# Substitutions in a minibinder against phosphopantetheine adenylyltransferase

A loop phenylalanine stood out in the binding site on phosphopantetheine adenylyltransferase from Ardenticatenales, an enzyme of coenzyme A biosynthesis. Side chains from two helices of a 74-residue minibinder gathered around its ring. Every structure described here, and every gain, loss or lack of change, was computed rather than measured.

Target sequence: MIAVYPGSFDPPTDGHLNIIRRAARLFEQVIVAVGYNPRKKTMFTPEQRVLMLRLATADLPNVEVDSFTGMLLVEYARRKNADVIVKGLRNSADFQNEFQQFNMNFRLSGGLDTVFLPADNGELFVSSTLVRDMIVRNSHKLGLFVPEEVAAFVEQHRDQ

Starting binder: QSLKERVAQMDHDQALRLLVRLMDEAFDRLDLEGMQEVIRRTVEGASDPRFRAHVRRTGEHWLKDLREKLAAMQ

The predicted pose of the binder on its target:
Amino acid sequence: MIAVYPGSFDPPTDGHLNIIRRAARLFEQVIVAVGYNPRKKTMFTPEQRVLMLRLATADLPNVEVDSFTGMLLVEYARRKNADVIVKGLRNSADFQNEFQQFNMNFRLSGGLDTVFLPADNGELFVSSTLVRDMIVRNSHKLGLFVPEEVAAFVEQHRDQ
Amino acid sequence: QSLKERVAQMDHDQALRLLVRLMDEAFDRLDLEGMQEVIRRTVEGASDPRFRAHVRRTGEHWLKDLREKLAAMQ
Repeated sequence: MIAVYPGSFDPPTDGHLNIIRRAARLFEQVIVAVGYNPRKKTMFTPEQRVLMLRLATADLPNVEVDSFTGMLLVEYARRKNADVIVKGLRNSADFQNEFQQFNMNFRLSGGLDTVFLPADNGELFVSSTLVRDMIVRNSHKLGLFVPEEVAAFVEQHRDQ
Repeated sequence: QSLKERVAQMDHDQALRLLVRLMDEAFDRLDLEGMQEVIRRTVEGASDPRFRAHVRRTGEHWLKDLREKLAAMQ
């Protein structure tokens, strides 16, 4: 089975990597798919986000990192021959939103299922919004919430 | 408005962002007692036991580092 794990990953966090590693154990192949809207302002470019994810998943031979724009997630998933969408869940509010997205995706795709992985206890409260705020403020503790490869990327680009 | 009262009016994302900011500021001031107070008041303002545990665990990382820094300065 091929799984697609979609997200913005702006930037990738330890919560994202936890889901990726667990999906890589459950599925024969995982495609980590950076979805982006060129009209939306982000902290990192799609290319930077793909690079950070590739660096952070280099030890996972069945993980591929890709990006997509200008199409629905289910259209992308079909093109990649994906059998399932993977999503993480942190709380009940996430579930309500994701359940509505699932219903839309399932009907639009003629039956593409979503597998939900509950966030690990240590990742329940950490968001990309928190991480971006820490980057802006040059927090002492960015490394608590992102992979070392992401932290290194941020440090290398801080002075530009 | 007190830190406890502010946290009680926040969602968990807002509260965690405030915690991180206040802990970094206390670290820059070398204010160990201030760090302990930030953690305590944030925990007191939060109602979710899992979030309270997360606050304690997260804050301990700053406390550990500041204690080591202060010890190295002696």

That phenylalanine, target F125, met binder H12 and L16 from helix 2 and R50, F51 and H54 from helix 4. Farther along, binder D24 and D65 formed salt bridges with target R137 and K141. Each variant was built on, and compared with, the best design so far, called the working design.

## D13L+L16K+R17K+R57N

D13L+L16K+R17K+R57N was predicted to destabilize the complex greatly and was discarded. Binder D13 had hydrogen-bonded to target S127, L16 had rested against F125 and L130, and R17 against T129 and L130, while R57 only grazed N121. No reliable pose emerged. Putting a charged lysine at position 16, between nonpolar target residues, was one plausible cause.

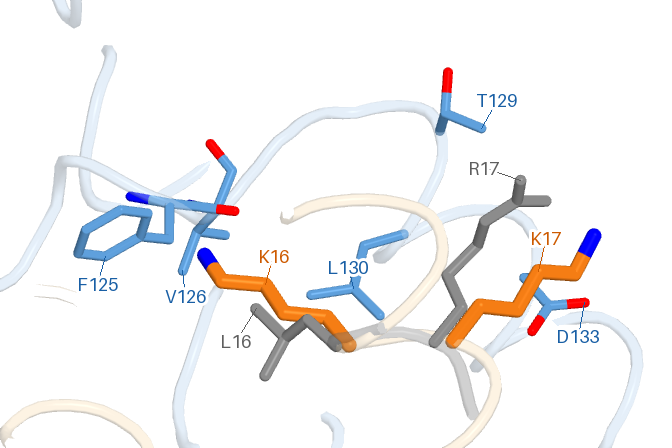
L16K and R17K overlaid on the earlier pose, with old side chains gray, new ones orange and target residues, including F125, T129 and L130, blue. Each close-up shows one of several predicted models, with close polar atoms joined by dashes; the text goes by what most predictions agree on, which may be fewer bonds.

## R17K+F51W

R17K+F51W was predicted to destabilize the complex, so the starting design stayed. The binder's new lysine touched target L130 and D133 but left T129. Tryptophan 51 failed to keep the contact with target F125, perhaps because of its bulk, and neighboring R50 also lost that ring. New contacts from binder V20 to target F145 and from R21 to D133 apparently did not compensate.

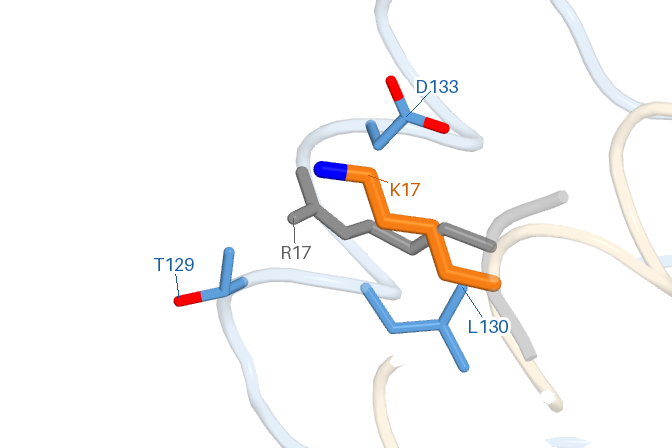
R17K beside target T129, L130 and D133.

## L16I+R21M+D28S+D65R

Severe destabilization was predicted for L16I+R21M+D28S+D65R, which was dropped. Besides reshaping binder L16, it replaced R21, which lay against target R137, and D28, which hydrogen-bonded to H140. The new pose was uncertain, but reversing the charge of binder D65 could have turned its attraction to target K141 into repulsion.

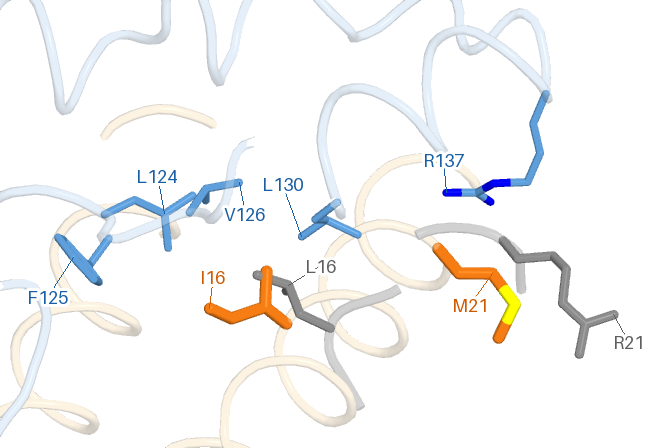
L16I and R21M with target F125, L130 and R137.

## D13V+R41Q

D13V+R41Q was predicted to stabilize the complex and became the working design. Binder position 13 traded its hydrogen bond to target S127 for nonpolar contact with F125. Along the same helix, L16 reached target V126, V20 reached F145 and R17 formed a salt bridge with D133, although D24 and D28 let go of H140. Position 41, in helix 3, had no lasting contact before or after, making valine the likelier contributor, though it was not tested alone.

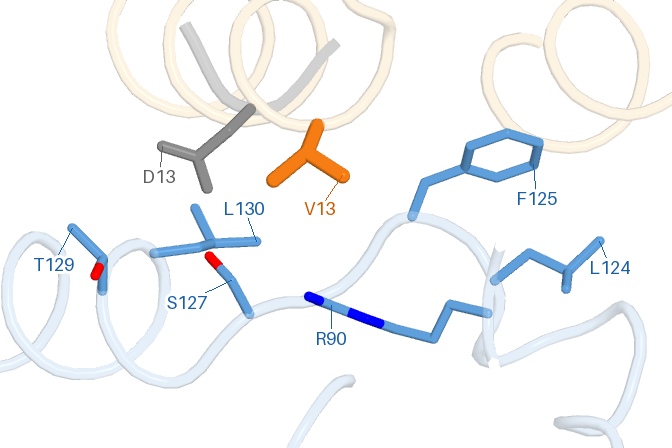
D13V near target F125 and S127.

## D48V+R50F

The pair D48V+R50F was predicted to destabilize the complex sharply and was not kept. In the binder, loop residue D48 had only brushed target F125, while R50 leaned on L124. These modest contacts did not explain so large a loss, and the variant could not be placed reliably.

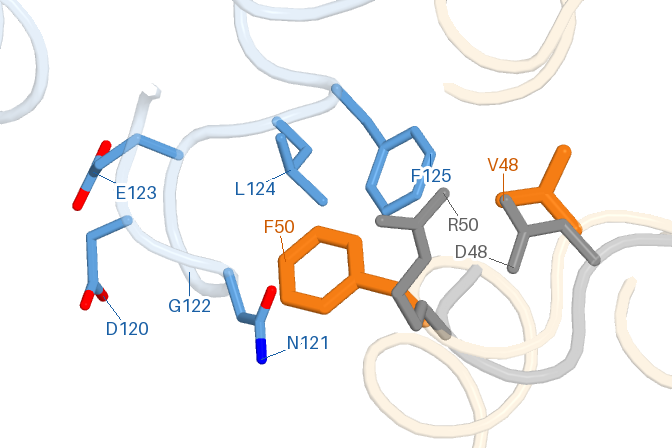
D48V and R50F superimposed on the earlier pose, near target L124 and F125.

## F27L+F51T

F27L+F51T was rejected with a large predicted loss of stability. Binder F27 had lain against target H140, and F51 against F125. The model gave no dependable arrangement, but removing both aromatic rings may have loosened both ends of the interface.

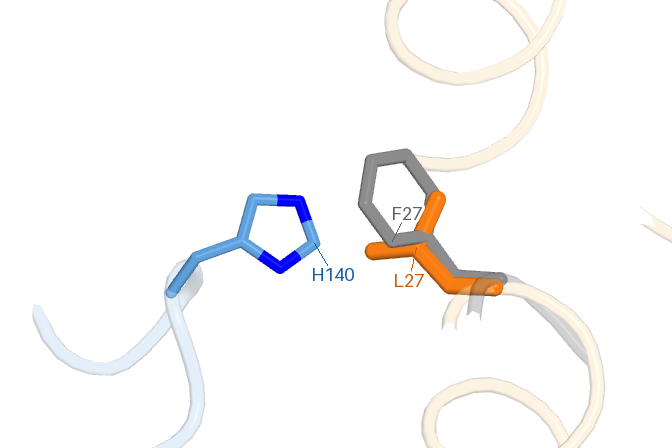
F27L laid onto the earlier pose beside target H140.

## R21M+D24P+F27D+D65Y

R21M+D24P+F27D+D65Y was predicted to destabilize the complex heavily and was set aside. It replaced the binder residues resting on target R137 and H140 and removed the acids paired with R137 and K141. Proline, lacking a backbone amide hydrogen, might also have disrupted helix 2. No trustworthy pose was available to distinguish these causes.

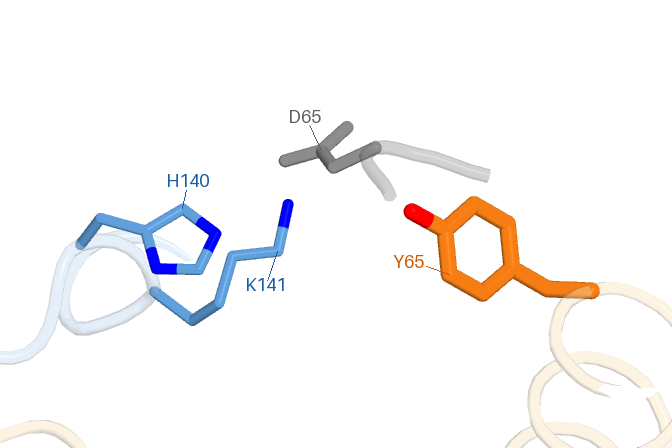
D65Y overlaid on the earlier pose, with target H140 and K141.

## R21M+F51V

For R21M+F51V, the prediction was strong destabilization, and the working design stood. Binder R21 had contacted target R137, and F51 had contacted F125. The new contacts were unresolved. Valine is shorter than phenylalanine and less suited to a helix, but the methionine could also have been responsible.

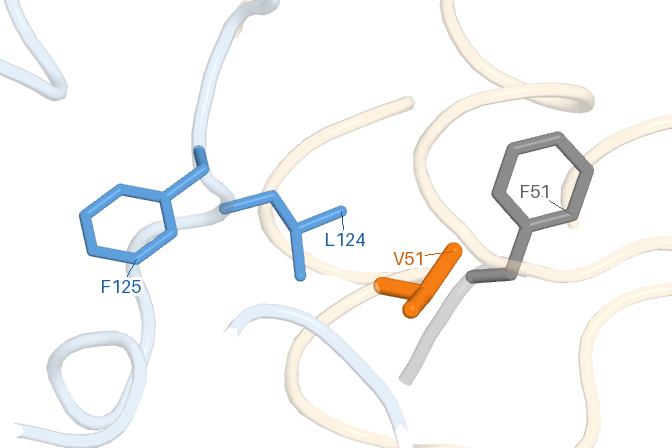
F51V near target L124 and F125.

## Q36E+W62Y

Q36E+W62Y was predicted to stabilize the complex, and both substitutions were carried forward. In binder helix 4, tyrosine preserved the tryptophan's contacts with target K141 and L144, added H140 and hydrogen-bonded to S139. Binder D65 also settled against H140 and K141. A smaller ring bearing a hydroxyl seemed to suit this partly polar patch, though an indirect contribution from position 36, off the interface, remained possible.

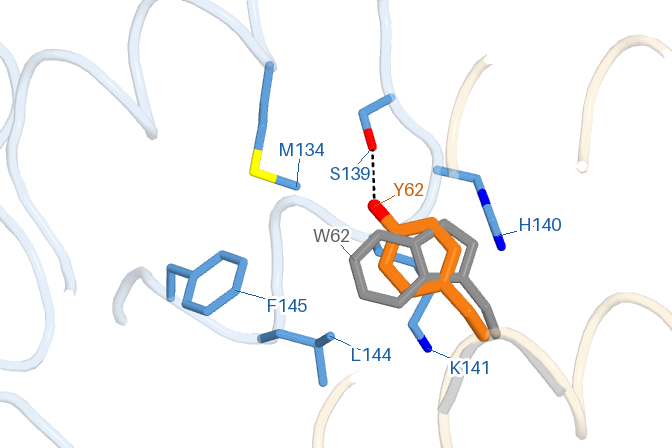
W62Y among target S139, H140, K141 and L144.

## T58I+D65E

T58I+D65E was predicted to make the complex less stable and was not adopted. Binder I58 sat against target F145, which threonine had only skimmed. The longer E65 kept the salt bridge to target K141 but lost H140, while binder Y62 lost S139 and H140, and D24 no longer nestled against S139. Disturbing this polar network may have outweighed the added nonpolar contact.

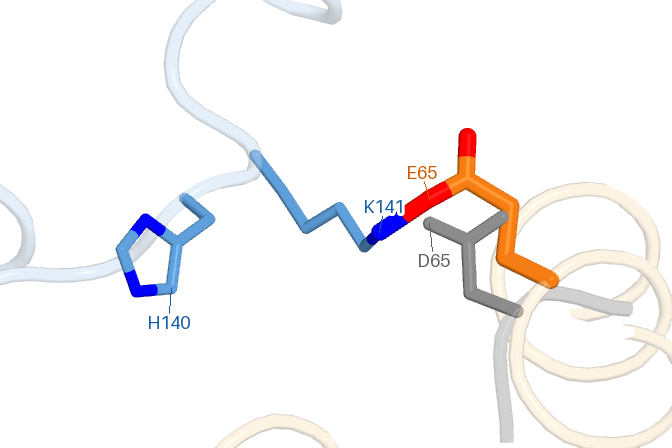
D65E beside target H140 and K141.

## R50K+R57A

R50K+R57A left predicted stability about unchanged and was not retained. Binder position 50 moved from target L124 and F125 to a hydrogen bond with N121, possibly an even trade. Alanine at 57 gave up only a glancing contact with target G122.

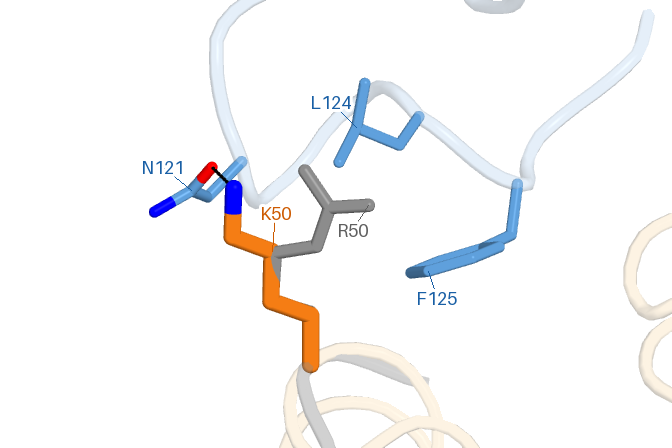
R50K with target N121, L124 and F125.

## H54F+R57A+T58I+M73A

Together, H54F+R57A+T58I+M73A were predicted to stabilize the complex, and all entered the working design. Binder F54 gave up histidine's hydrogen bond to the backbone of target G122, but stayed against G122 and F125 and extended to V126 and F145. One helical turn away, I58 met target L144 and F145. Neither alanine made a lasting contact.

Fuller coverage of this hydrophobic surface probably outweighed the losses, which included the hydrogen bond from binder Y62 to target S139. No single substitution could be credited, and T58I had already appeared in a losing combination.

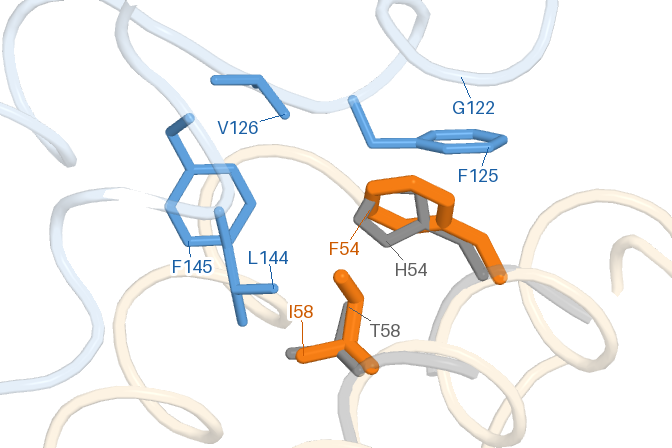
H54F and T58I with target G122, F125, V126, L144 and F145.

## L16F+I58F

L16F+I58F was predicted to destabilize the complex and was discarded. Binder F16 gained target F145 but lost V126, while F58 merely kept the isoleucine's partners. Binder V20, F54 and Y62 lost target F145, V126 and L144, respectively, suggesting that the larger rings crowded an already filled interface.

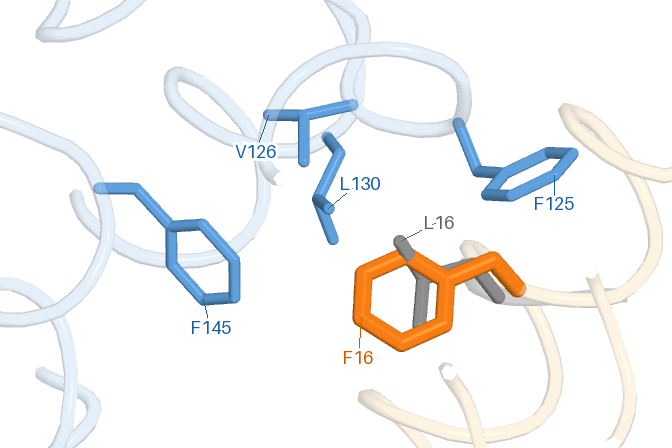
L16F among target F125, V126, L130 and F145.

## H12A+R50K

H12A+R50K was predicted to be roughly neutral, so the working design stayed. Binder A12 still touched target F125, suggesting that the histidine ring was dispensable. K50 only grazed target N121, L124 and F125, whereas arginine had rested on L124.

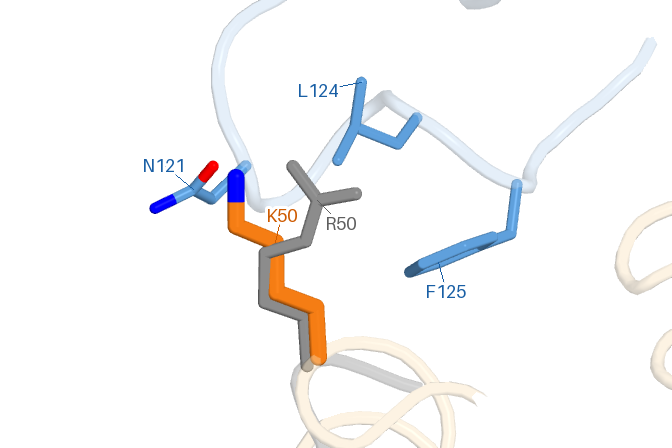
R50K near target N121, L124 and F125.

## R29E+R50K

No appreciable change in stability was predicted for R29E+R50K, and it was not kept. The charge reversal at binder position 29 lay outside the interface. K50 again made only faint contacts, while binder D65 regained its contact with target H140.

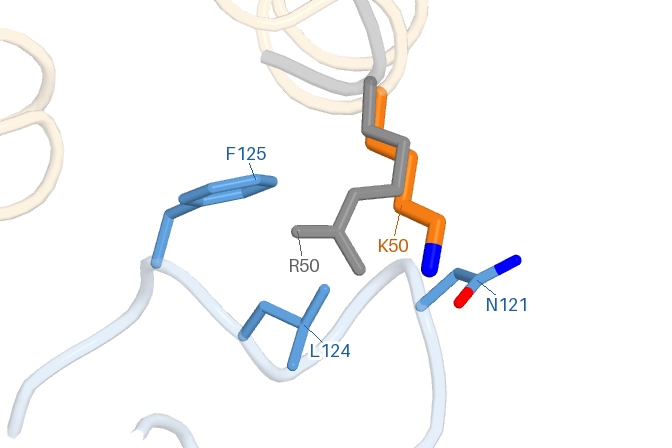
R50K alongside target N121, L124 and F125.

## R50K+K64E

R50K+K64E was predicted neither to stabilize nor to destabilize the complex noticeably, leaving the working design in place. Binder position 50 kept its positive charge and switched from target L124 to N121. Position 64 made no persistent contact as either lysine or glutamate.

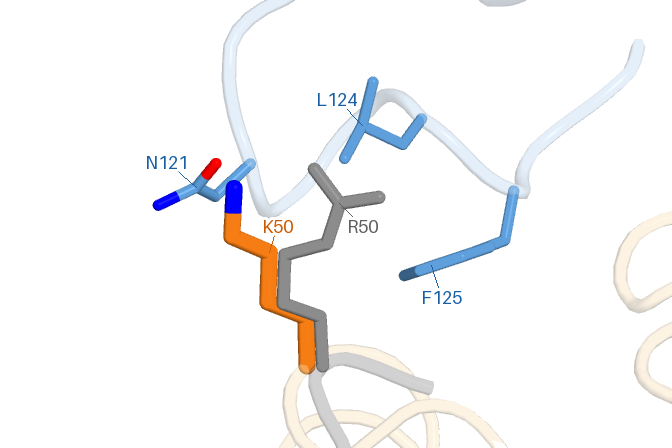
R50K shown with target N121, L124 and F125.

## The final design

The best design combined D13V+Q36E+R41Q+H54F+R57A+T58I+W62Y+M73A. Its complex was predicted to be far more stable than the starting one, with a confidently modelled interface.

Final binder: QSLKERVAQMDHVQALRLLVRLMDEAFDRLDLEGMEEVIRQTVEGASDPRFRAFVRAIGEHYLKDLREKLAAAQ

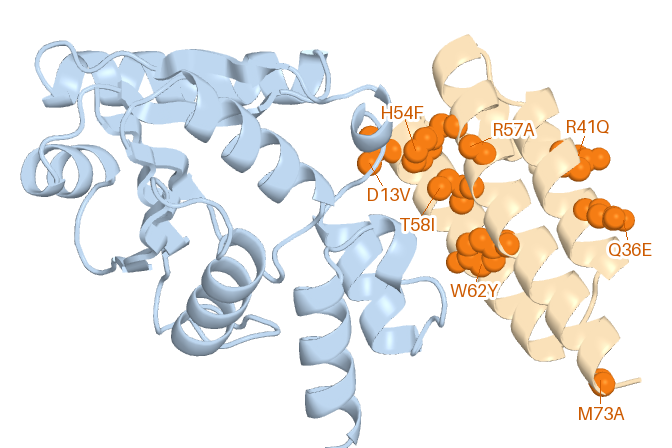
The whole final complex, with the target pale blue, the binder pale orange and side chains that differ from the start as orange spheres.

## What this target wants from a binder

The predictions favored a fitted hydrophobic face over target F125, V126, L130, L144 and F145. Binder V13, L16, V20 and I58 supplied aliphatic side chains, and F51 and F54 supplied aromatic rings. Around that face, they favored complementary charges, with binder R17 opposite target D133 and aspartates at 24 and 65 opposite R137 and K141. Binder F27 against target H140, and Y62 against K141 and L144, covered the more polar end.

Lysine at binder position 50 and alanine at 12 appeared tolerated, as did charge reversals at 29 and 64. Every variant that replaced L16, R17, R21, F27, F51 or D65 fared worse, though always alongside other substitutions. With that caveat, the predictions argued against adding charge or excess bulk to the hydrophobic center, putting proline in an interface helix, and removing or lengthening the acids that face the target's basic residues.